Side-chain changes in a minibinder against a Bacillaceae glutaredoxin domain

A protein surface that mixes exposed loops with short stretches of helix poses an awkward chemical problem. Greasy side chains, charges and backbone polar groups lie close together, and a partner must compensate for the water it strips from any polar group it buries. The target here, a glutaredoxin domain-containing protein from Bacillaceae, presented such a surface to a helical minibinder of 93 residues. All structures and binding effects described below were computed, and none was measured.

Target sequence: MNILYMMDGCTRCHKAKKYLEAKGTPFTEINILEEPHTASTLMELIGEVYTPVFVTDKKILKGDEILEYEKEAT

Starting binder sequence: SLSLEELILAFEGALKQLEEEKAALDPGDKEYAEYYKTKIRKNMRILEMAIKKAAKENASRKTRRKIRRLARRFIVKGGPEMKKKALAAFAAN

Predicted complex (target, then binder):
Amino acid sequence: MNILYMMDGCTRCHKAKKYLEAKGTPFTEINILEEPHTASTLMELIGEVYTPVFVTDKKILKGDEILEYEKEAT
Amino acid sequence: SLSLEELILAFEGALKQLEEEKAALDPGDKEYAEYYKTKIRKNMRILEMAIKKAAKENASRKTRRKIRRLARRFIVKGGPEMKKKALAAFAAN
Repeated sequence: MNILYMMDGCTRCHKAKKYLEAKGTPFTEINILEEPHTASTLMELIGEVYTPVFVTDKKILKGDEILEYEKEAT
Repeated sequence: SLSLEELILAFEGALKQLEEEKAALDPGDKEYAEYYKTKIRKNMRILEMAIKKAAKENASRKTRRKIRRLARRFIVKGGPEMKKKALAAFAAN
């Protein structure tokens, strides 16, 4: 399961969402302002409260790193 | 259930990031400006609930001040209509 941690009003989050949608990458969005316990999750994953963060089974990608994500094909 | 500590942590991070992103934006990007304003109003509703929860739970003065400061910064970003709604909510506390 792929998770995009985001918040409303975040420009990078909007761009990451559009990129992933354009690539056909499946994901679930979690708005950290609607589910504030996930701020603690981000502290554990990357050491800070930051969005966007894209979590797959294999990778944790932060910010502009997401715009280089290729859905696993090989 | 909602933790005031986690909510403060999330909104402090969010405000820092939104301020950095807005400062870097092209002022002529009208699509983003409308997106930004619309979404800030949604976030403010969550902060209003946090203000009420903090008052109901008799949270420390320091905690209540943090939440109010966060809410004021979101109100400024939401524009005049948001400020009007937020002032009504804050007057109740």

Each candidate was made from the incumbent, meaning the best design so far, and was compared with it. Substitutions always refer to the binder.

The first candidate carried p.Tyr32Met in helix 2. The starting design could not be placed reliably on the target, so the tyrosine had no assignable contacts. The candidate ranked better and became the incumbent. Met32 lay against Thr11 in a target loop, suggesting that a flexible, nonpolar side chain fitted there more easily than a rigid ring.

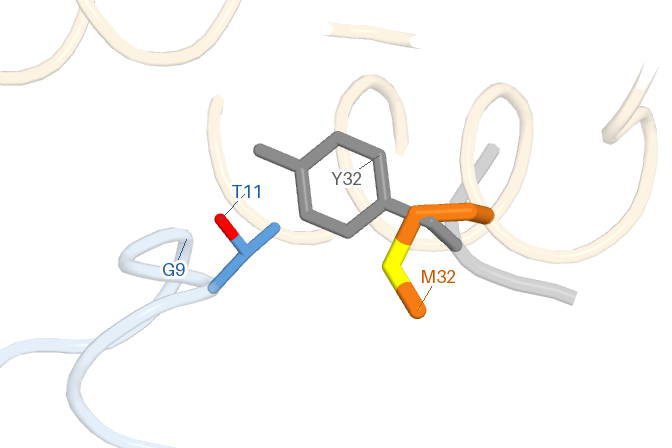
The p.Tyr32Met substitution beside target Gly9 and Thr11, with the old side chain in gray, the new one in orange and target residues in blue. Only one of the repeated predictions is pictured each time, with dashes for its possible hydrogen bonds; the description keeps to bonds found in a majority of the models.

Further along helix 2, p.Ile46Phe replaced an isoleucine that rested on target Leu33. This candidate was predicted to bind worse, and its position on the target became uncertain. The phenyl ring may have been too large for a space that suited a branched aliphatic group.

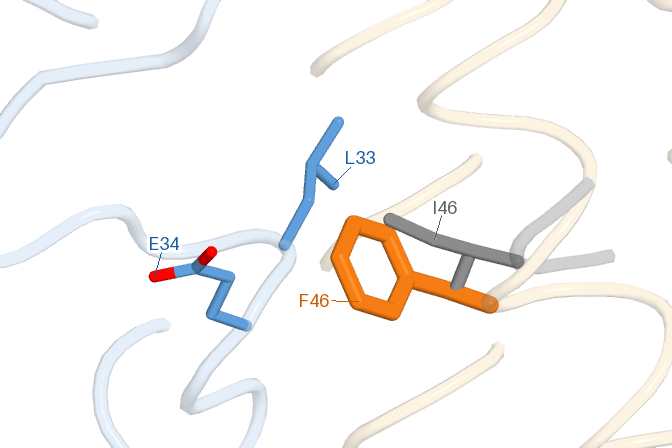
The p.Ile46Phe substitution with target Leu33 and Glu34.

The next candidate combined p.Glu20Asp and p.Glu21Arg in helix 1 with p.Lys39Arg in helix 2. Glu20 had grazed target Arg12, while Glu21 had touched target Cys10 and Thr11 and hydrogen-bonded to the threonine's side chain and backbone. Lys39 had lain against target Asp8 and Gly9, forming a salt bridge with the aspartate. The candidate ranked far worse, and no dependable bound arrangement emerged. Arginine cannot replace glutamate as a hydrogen-bond acceptor, which made position 21 a plausible cause, although the substitutions were not separated.

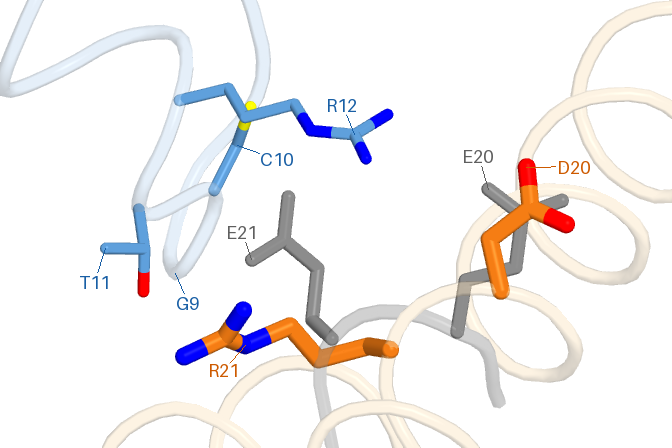
The p.Glu21Arg and p.Glu20Asp substitutions with target Gly9, Cys10, Thr11 and Arg12.

In helix 2, p.Lys42Asn changed a lysine that formed salt bridges with target Asp8 and Glu34. Predicted affinity was lower. Asn42 still touched Asp8 and hydrogen-bonded to it, but a short, neutral amide was probably a poor substitute for a positive charge reaching both carboxylates.

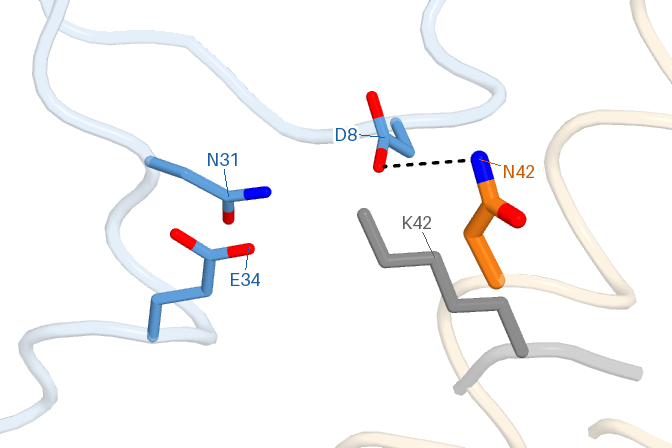
The p.Lys42Asn substitution with target Asp8, Asn31 and Glu34.

With p.Lys39Gly, helix 2 lost the side chain that touched target Gly9 and paired with target Asp8. The candidate was predicted to bind far more tightly and became the incumbent. Gly39 only brushed those residues. Elsewhere, binder Glu21 gained a salt bridge to target Arg12, and binder Met32 and Tyr35 reached target Lys15 and Gly9, respectively, although helix 1 lost contacts with target Ser40 and Tyr50. Removing bulk may have let helix 2 settle against the loop, a benefit that could outweigh a salt bridge.

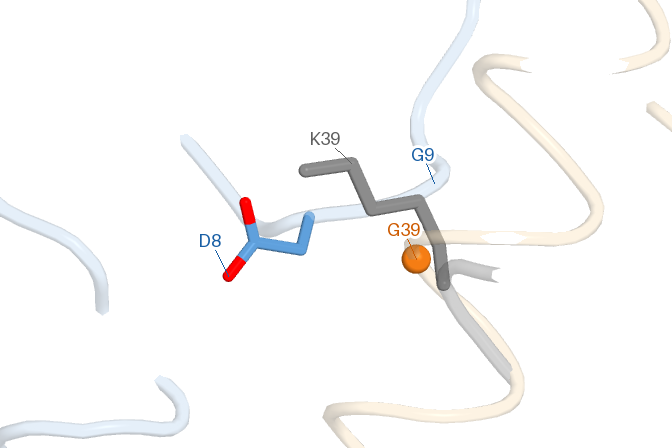
The p.Lys39Gly substitution with target Asp8 and Gly9.

Near the binder's amino terminus, p.Leu2Val shortened a loop residue that touched target Pro36. The ranking was essentially unchanged, and the incumbent stayed. Valine kept the proline contact, and binder Glu6 regained a hydrogen bond to target Ser40. In this arrangement, leucine's extra length apparently added little.

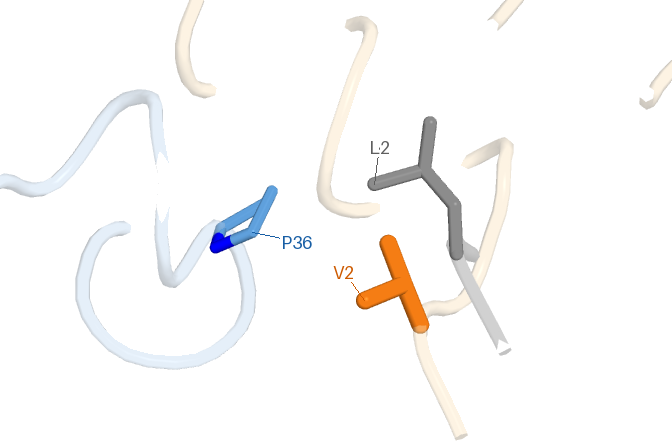
The p.Leu2Val substitution with target Pro36.

The helix 2 substitution p.Tyr35Ser removed a ring that spread across target Gly9, Cys10, Thr11 and His14. It was predicted to weaken binding. Ser35 scarcely reached Gly9, while binder Met32 lost target Lys15 and binder Tyr36 lost target Thr11. With these neighbours, serine seemed to offer nothing in return for the lost surface.

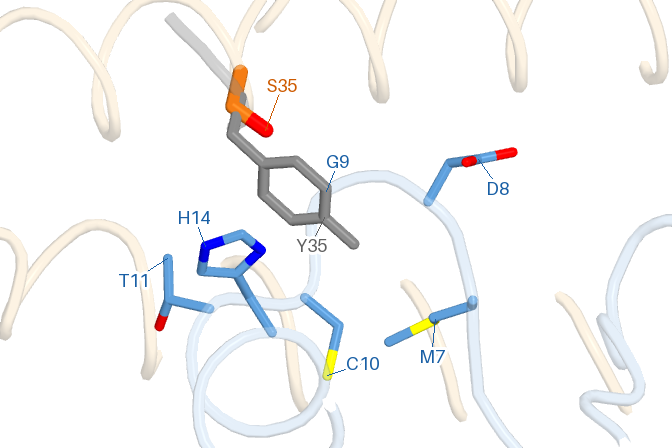
The p.Tyr35Ser substitution with target Met7 through Thr11 and His14.

At the adjacent position, p.Tyr36Ile replaced a tyrosine lying against target Thr11. This candidate ranked far better and was carried forward. Ile36 sat on target Gly9 instead, where the absence of a side chain may have let a compact hydrophobic group approach the backbone. Distant contacts shifted too: binder Leu2, Leu9 and Gln17 gained target His37, Met43 and Tyr50, respectively, while binder Phe11 and Ala14 left target Leu33. The benefit therefore probably involved a reseating of the whole binder.

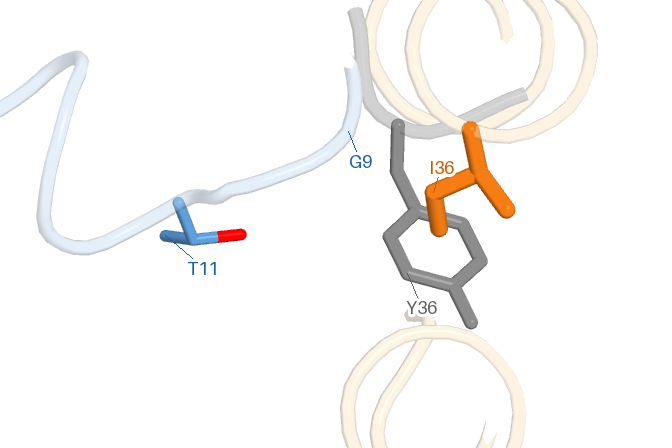
The p.Tyr36Ile substitution with target Gly9 and Thr11.

On this incumbent, p.Leu2Val was tried again, with the leucine now touching both Pro36 and His37 of the target. Predicted affinity was much lower. Val2 retained only Pro36, and helix 1 reverted toward its earlier contacts, losing those from Leu9 to target Met43 and from Gln17 to target Tyr50. Reaching His37 may have helped maintain the new seating, which would explain why a previously neutral substitution was costly here.

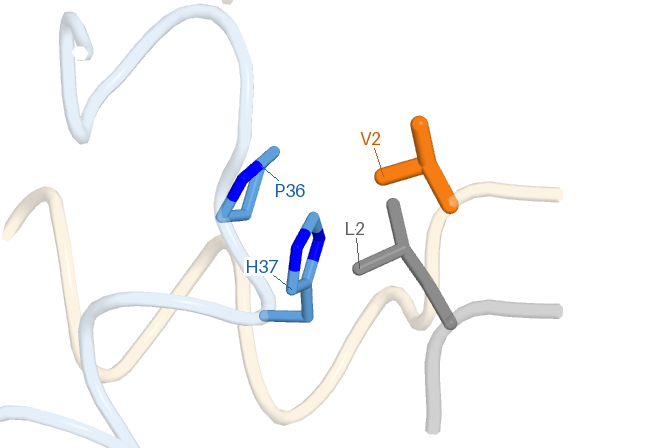
The p.Leu2Val substitution with target Pro36 and His37.

Another candidate joined p.Leu2Met, p.Leu9Lys and p.Ile36Thr. Leu2 had touched target Pro36 and His37, Leu9 in helix 1 had nestled among target Ala39, Met43 and Val49, and Ile36 had covered target Gly9. The combination was predicted to bind far more weakly. Met2 kept only Pro36, Lys9 and Thr36 made glancing contacts, and binder Tyr35 lost a hydrogen bond to the backbone of target Met7. Putting a charge and a hydroxyl where hydrocarbon had fitted was a likely liability, but no single substitution could be blamed.

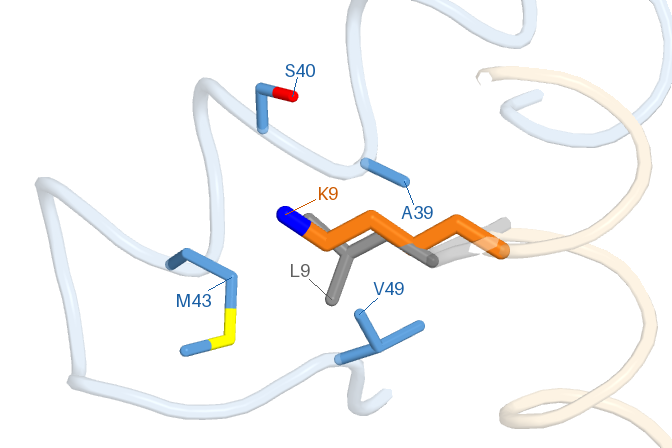
The p.Leu9Lys substitution with target Ala39, Ser40, Met43 and Val49.

In helix 1, p.Glu6Asp shortened an acidic side chain that leaned on target His37. The candidate ranked far worse. Yet Asp6 kept His37, added target Pro36 and hydrogen-bonded to target Ser40, while binder Ile46 lost its contact with Pro36. These changes did not readily explain so large a decline.

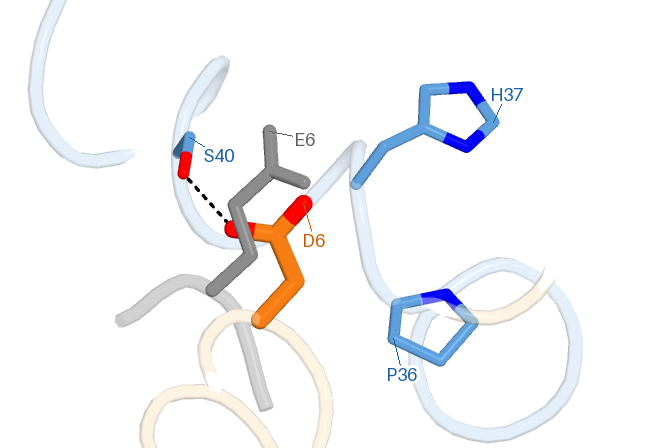
The p.Glu6Asp substitution with target Pro36, His37 and Ser40.

Next, p.Leu2Thr accompanied p.Gln17His and p.Leu18Met in helix 1. Leu2 had contacted target Pro36 and His37, and Leu18 target Met7. Gln17 had fitted against target Met7, Tyr50 and Thr51, hydrogen-bonding to the threonine's backbone and side chain. Together the substitutions were predicted to weaken binding greatly. Thr2 had no lasting contact, and Met18 only skimmed Met7. His17 kept the backbone bond but exchanged the side-chain bond for one to target Arg12. Poorer nonpolar packing and altered hydrogen-bond geometry could both have contributed.

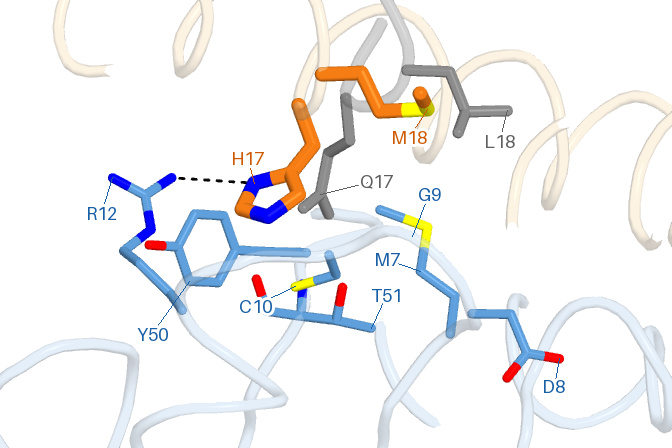
The p.Gln17His and p.Leu18Met substitutions with target residues including Met7, Cys10, Arg12, Tyr50 and Thr51.

The substitution p.Lys42Tyr revisited the lysine that bridged target Asp8 and Glu34 and by now also touched target Leu33. This candidate was predicted to bind worse. Tyr42 lay against Asp8 and Leu33 but could form no salt bridge. Since both a small and a large neutral residue had fallen short, positive charge was probably what mattered here.

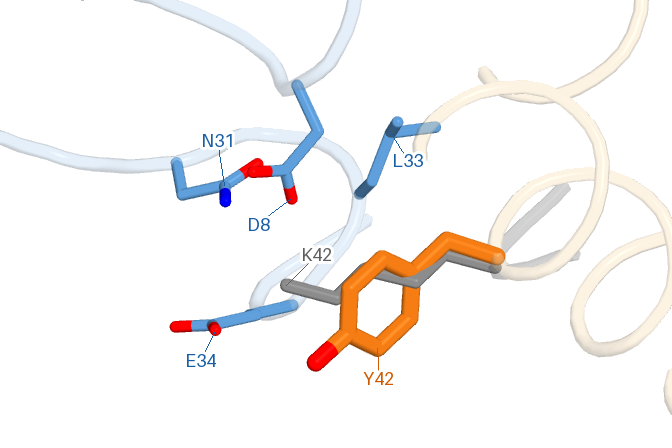
The p.Lys42Tyr substitution with target Asp8, Asn31, Leu33 and Glu34.

A further candidate combined p.Leu2Val, p.Tyr35Ser and p.Lys77Leu. Leu2 had touched target Pro36 and His37. Tyr35 had lain along target Asp8 through Cys10 and hydrogen-bonded to the backbone of target Met7 and Gly9, whereas Lys77 in helix 3 had no persistent target contact. The candidate ranked better and became the incumbent. This time Val2 held both Pro36 and His37. Ser35 preserved the backbone-to-backbone bond with Gly9 and added a hydrogen bond to that glycine's backbone, while Leu77 stayed out of the interface. The seating that came with binder Ile36 may have made room for a useful serine, but the gain could be assigned only to the combination.

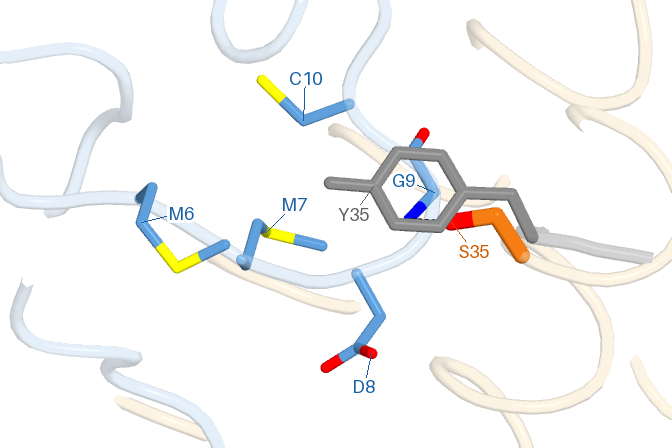
The p.Tyr35Ser substitution with target Met6 through Cys10.

The substitutions p.Glu5Asn, p.Gly39Ala and p.Asn58Gly were then made together. Glu5 in helix 1 and Asn58 in a loop had no stable target partners, and Gly39 had lightly touched target Asp8 and Leu33. Predicted affinity was about the same, so the incumbent remained. Ala39 rested on Asp8, and the other new residues stayed clear of the target. Position 39 thus appeared to tolerate a methyl group.

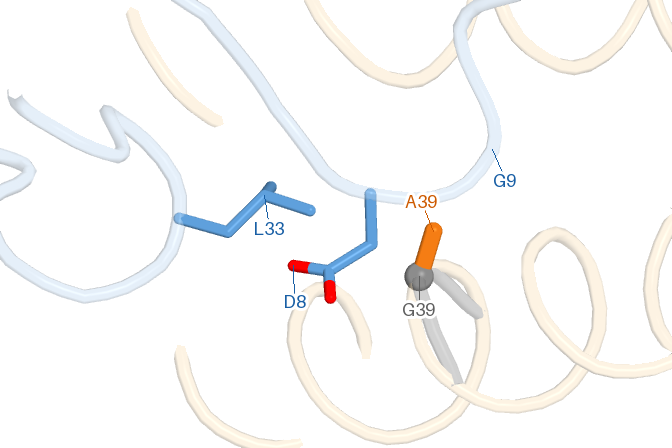
The p.Gly39Ala substitution with target Asp8, Gly9 and Leu33.

Along one face of helix 1, a candidate carried p.Glu6Phe, p.Ala10Thr and p.Ala14Tyr. Glu6 had touched target His37 and hydrogen-bonded to target Ser40, while Ala10 and Ala14 had sat against target Pro36 and Met7, respectively. It ranked far worse. Phe6 touched Ser40 without a hydrogen bond, and Thr10 met target Ala39. Tyr14 spread over target Met7, Ile32, Leu33 and Val49 and bonded to the Ile32 backbone. However, binder Gln17 lost its packing against target Tyr50 and Thr51, and binder Leu7 left Pro36. The added bulk may have wedged the helix out of position.

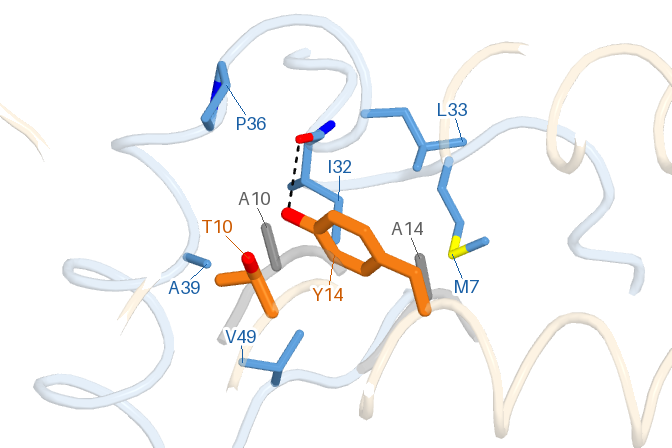
The p.Ala14Tyr and p.Ala10Thr substitutions with target Met7, Ile32, Leu33, Pro36, Ala39 and Val49.

The best design overall therefore carried p.Leu2Val, p.Tyr32Met, p.Tyr35Ser, p.Tyr36Ile, p.Lys39Gly and p.Lys77Leu. It ranked far better than the start, and its interface was predicted with confidence.

Final binder sequence: SVSLEELILAFEGALKQLEEEKAALDPGDKEMAESIKTGIRKNMRILEMAIKKAAKENASRKTRRKIRRLARRFIVLGGPEMKKKALAAFAAN

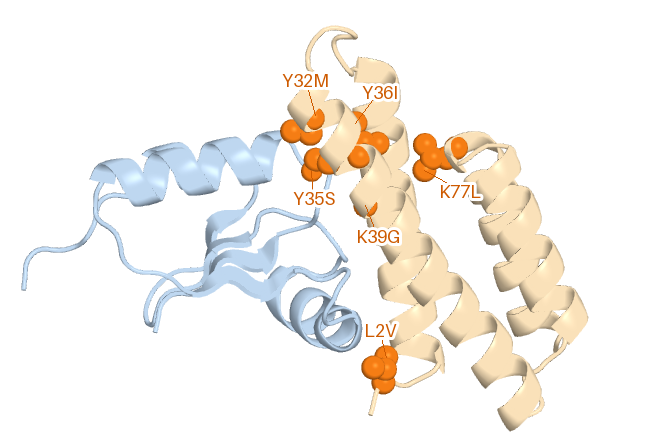
The whole final complex, with the target in pale blue, the binder in pale orange and side chains that differ from the start as orange spheres.

Against the target loop around Gly9, the predictions favored a low-profile helix 2, with nonaromatic hydrophobic residues at binder positions 32 and 36 and a tiny residue at 39. Serine at 35 was favored only in combination, when it could hydrogen-bond to the target backbone. The preferred polar anchors were binder Glu21 at target Thr11, binder Gln17 at target Thr51, and a positive charge at binder position 42 between target Asp8 and Glu34, although only position 42 was varied alone.

Elsewhere, the predictions favored an aliphatic residue at binder position 2 that reached both target Pro36 and His37, leucine at 9 against target Met43, and isoleucine at 46 against target Leu33. The best design also kept glutamate at 6 and alanines at 10 and 14. Predicted binding suffered with aspartate at 6, a neutral residue at 42 or phenylalanine at 46, and with combinations that put charge at 9 or extra bulk on the contacting face of helix 1.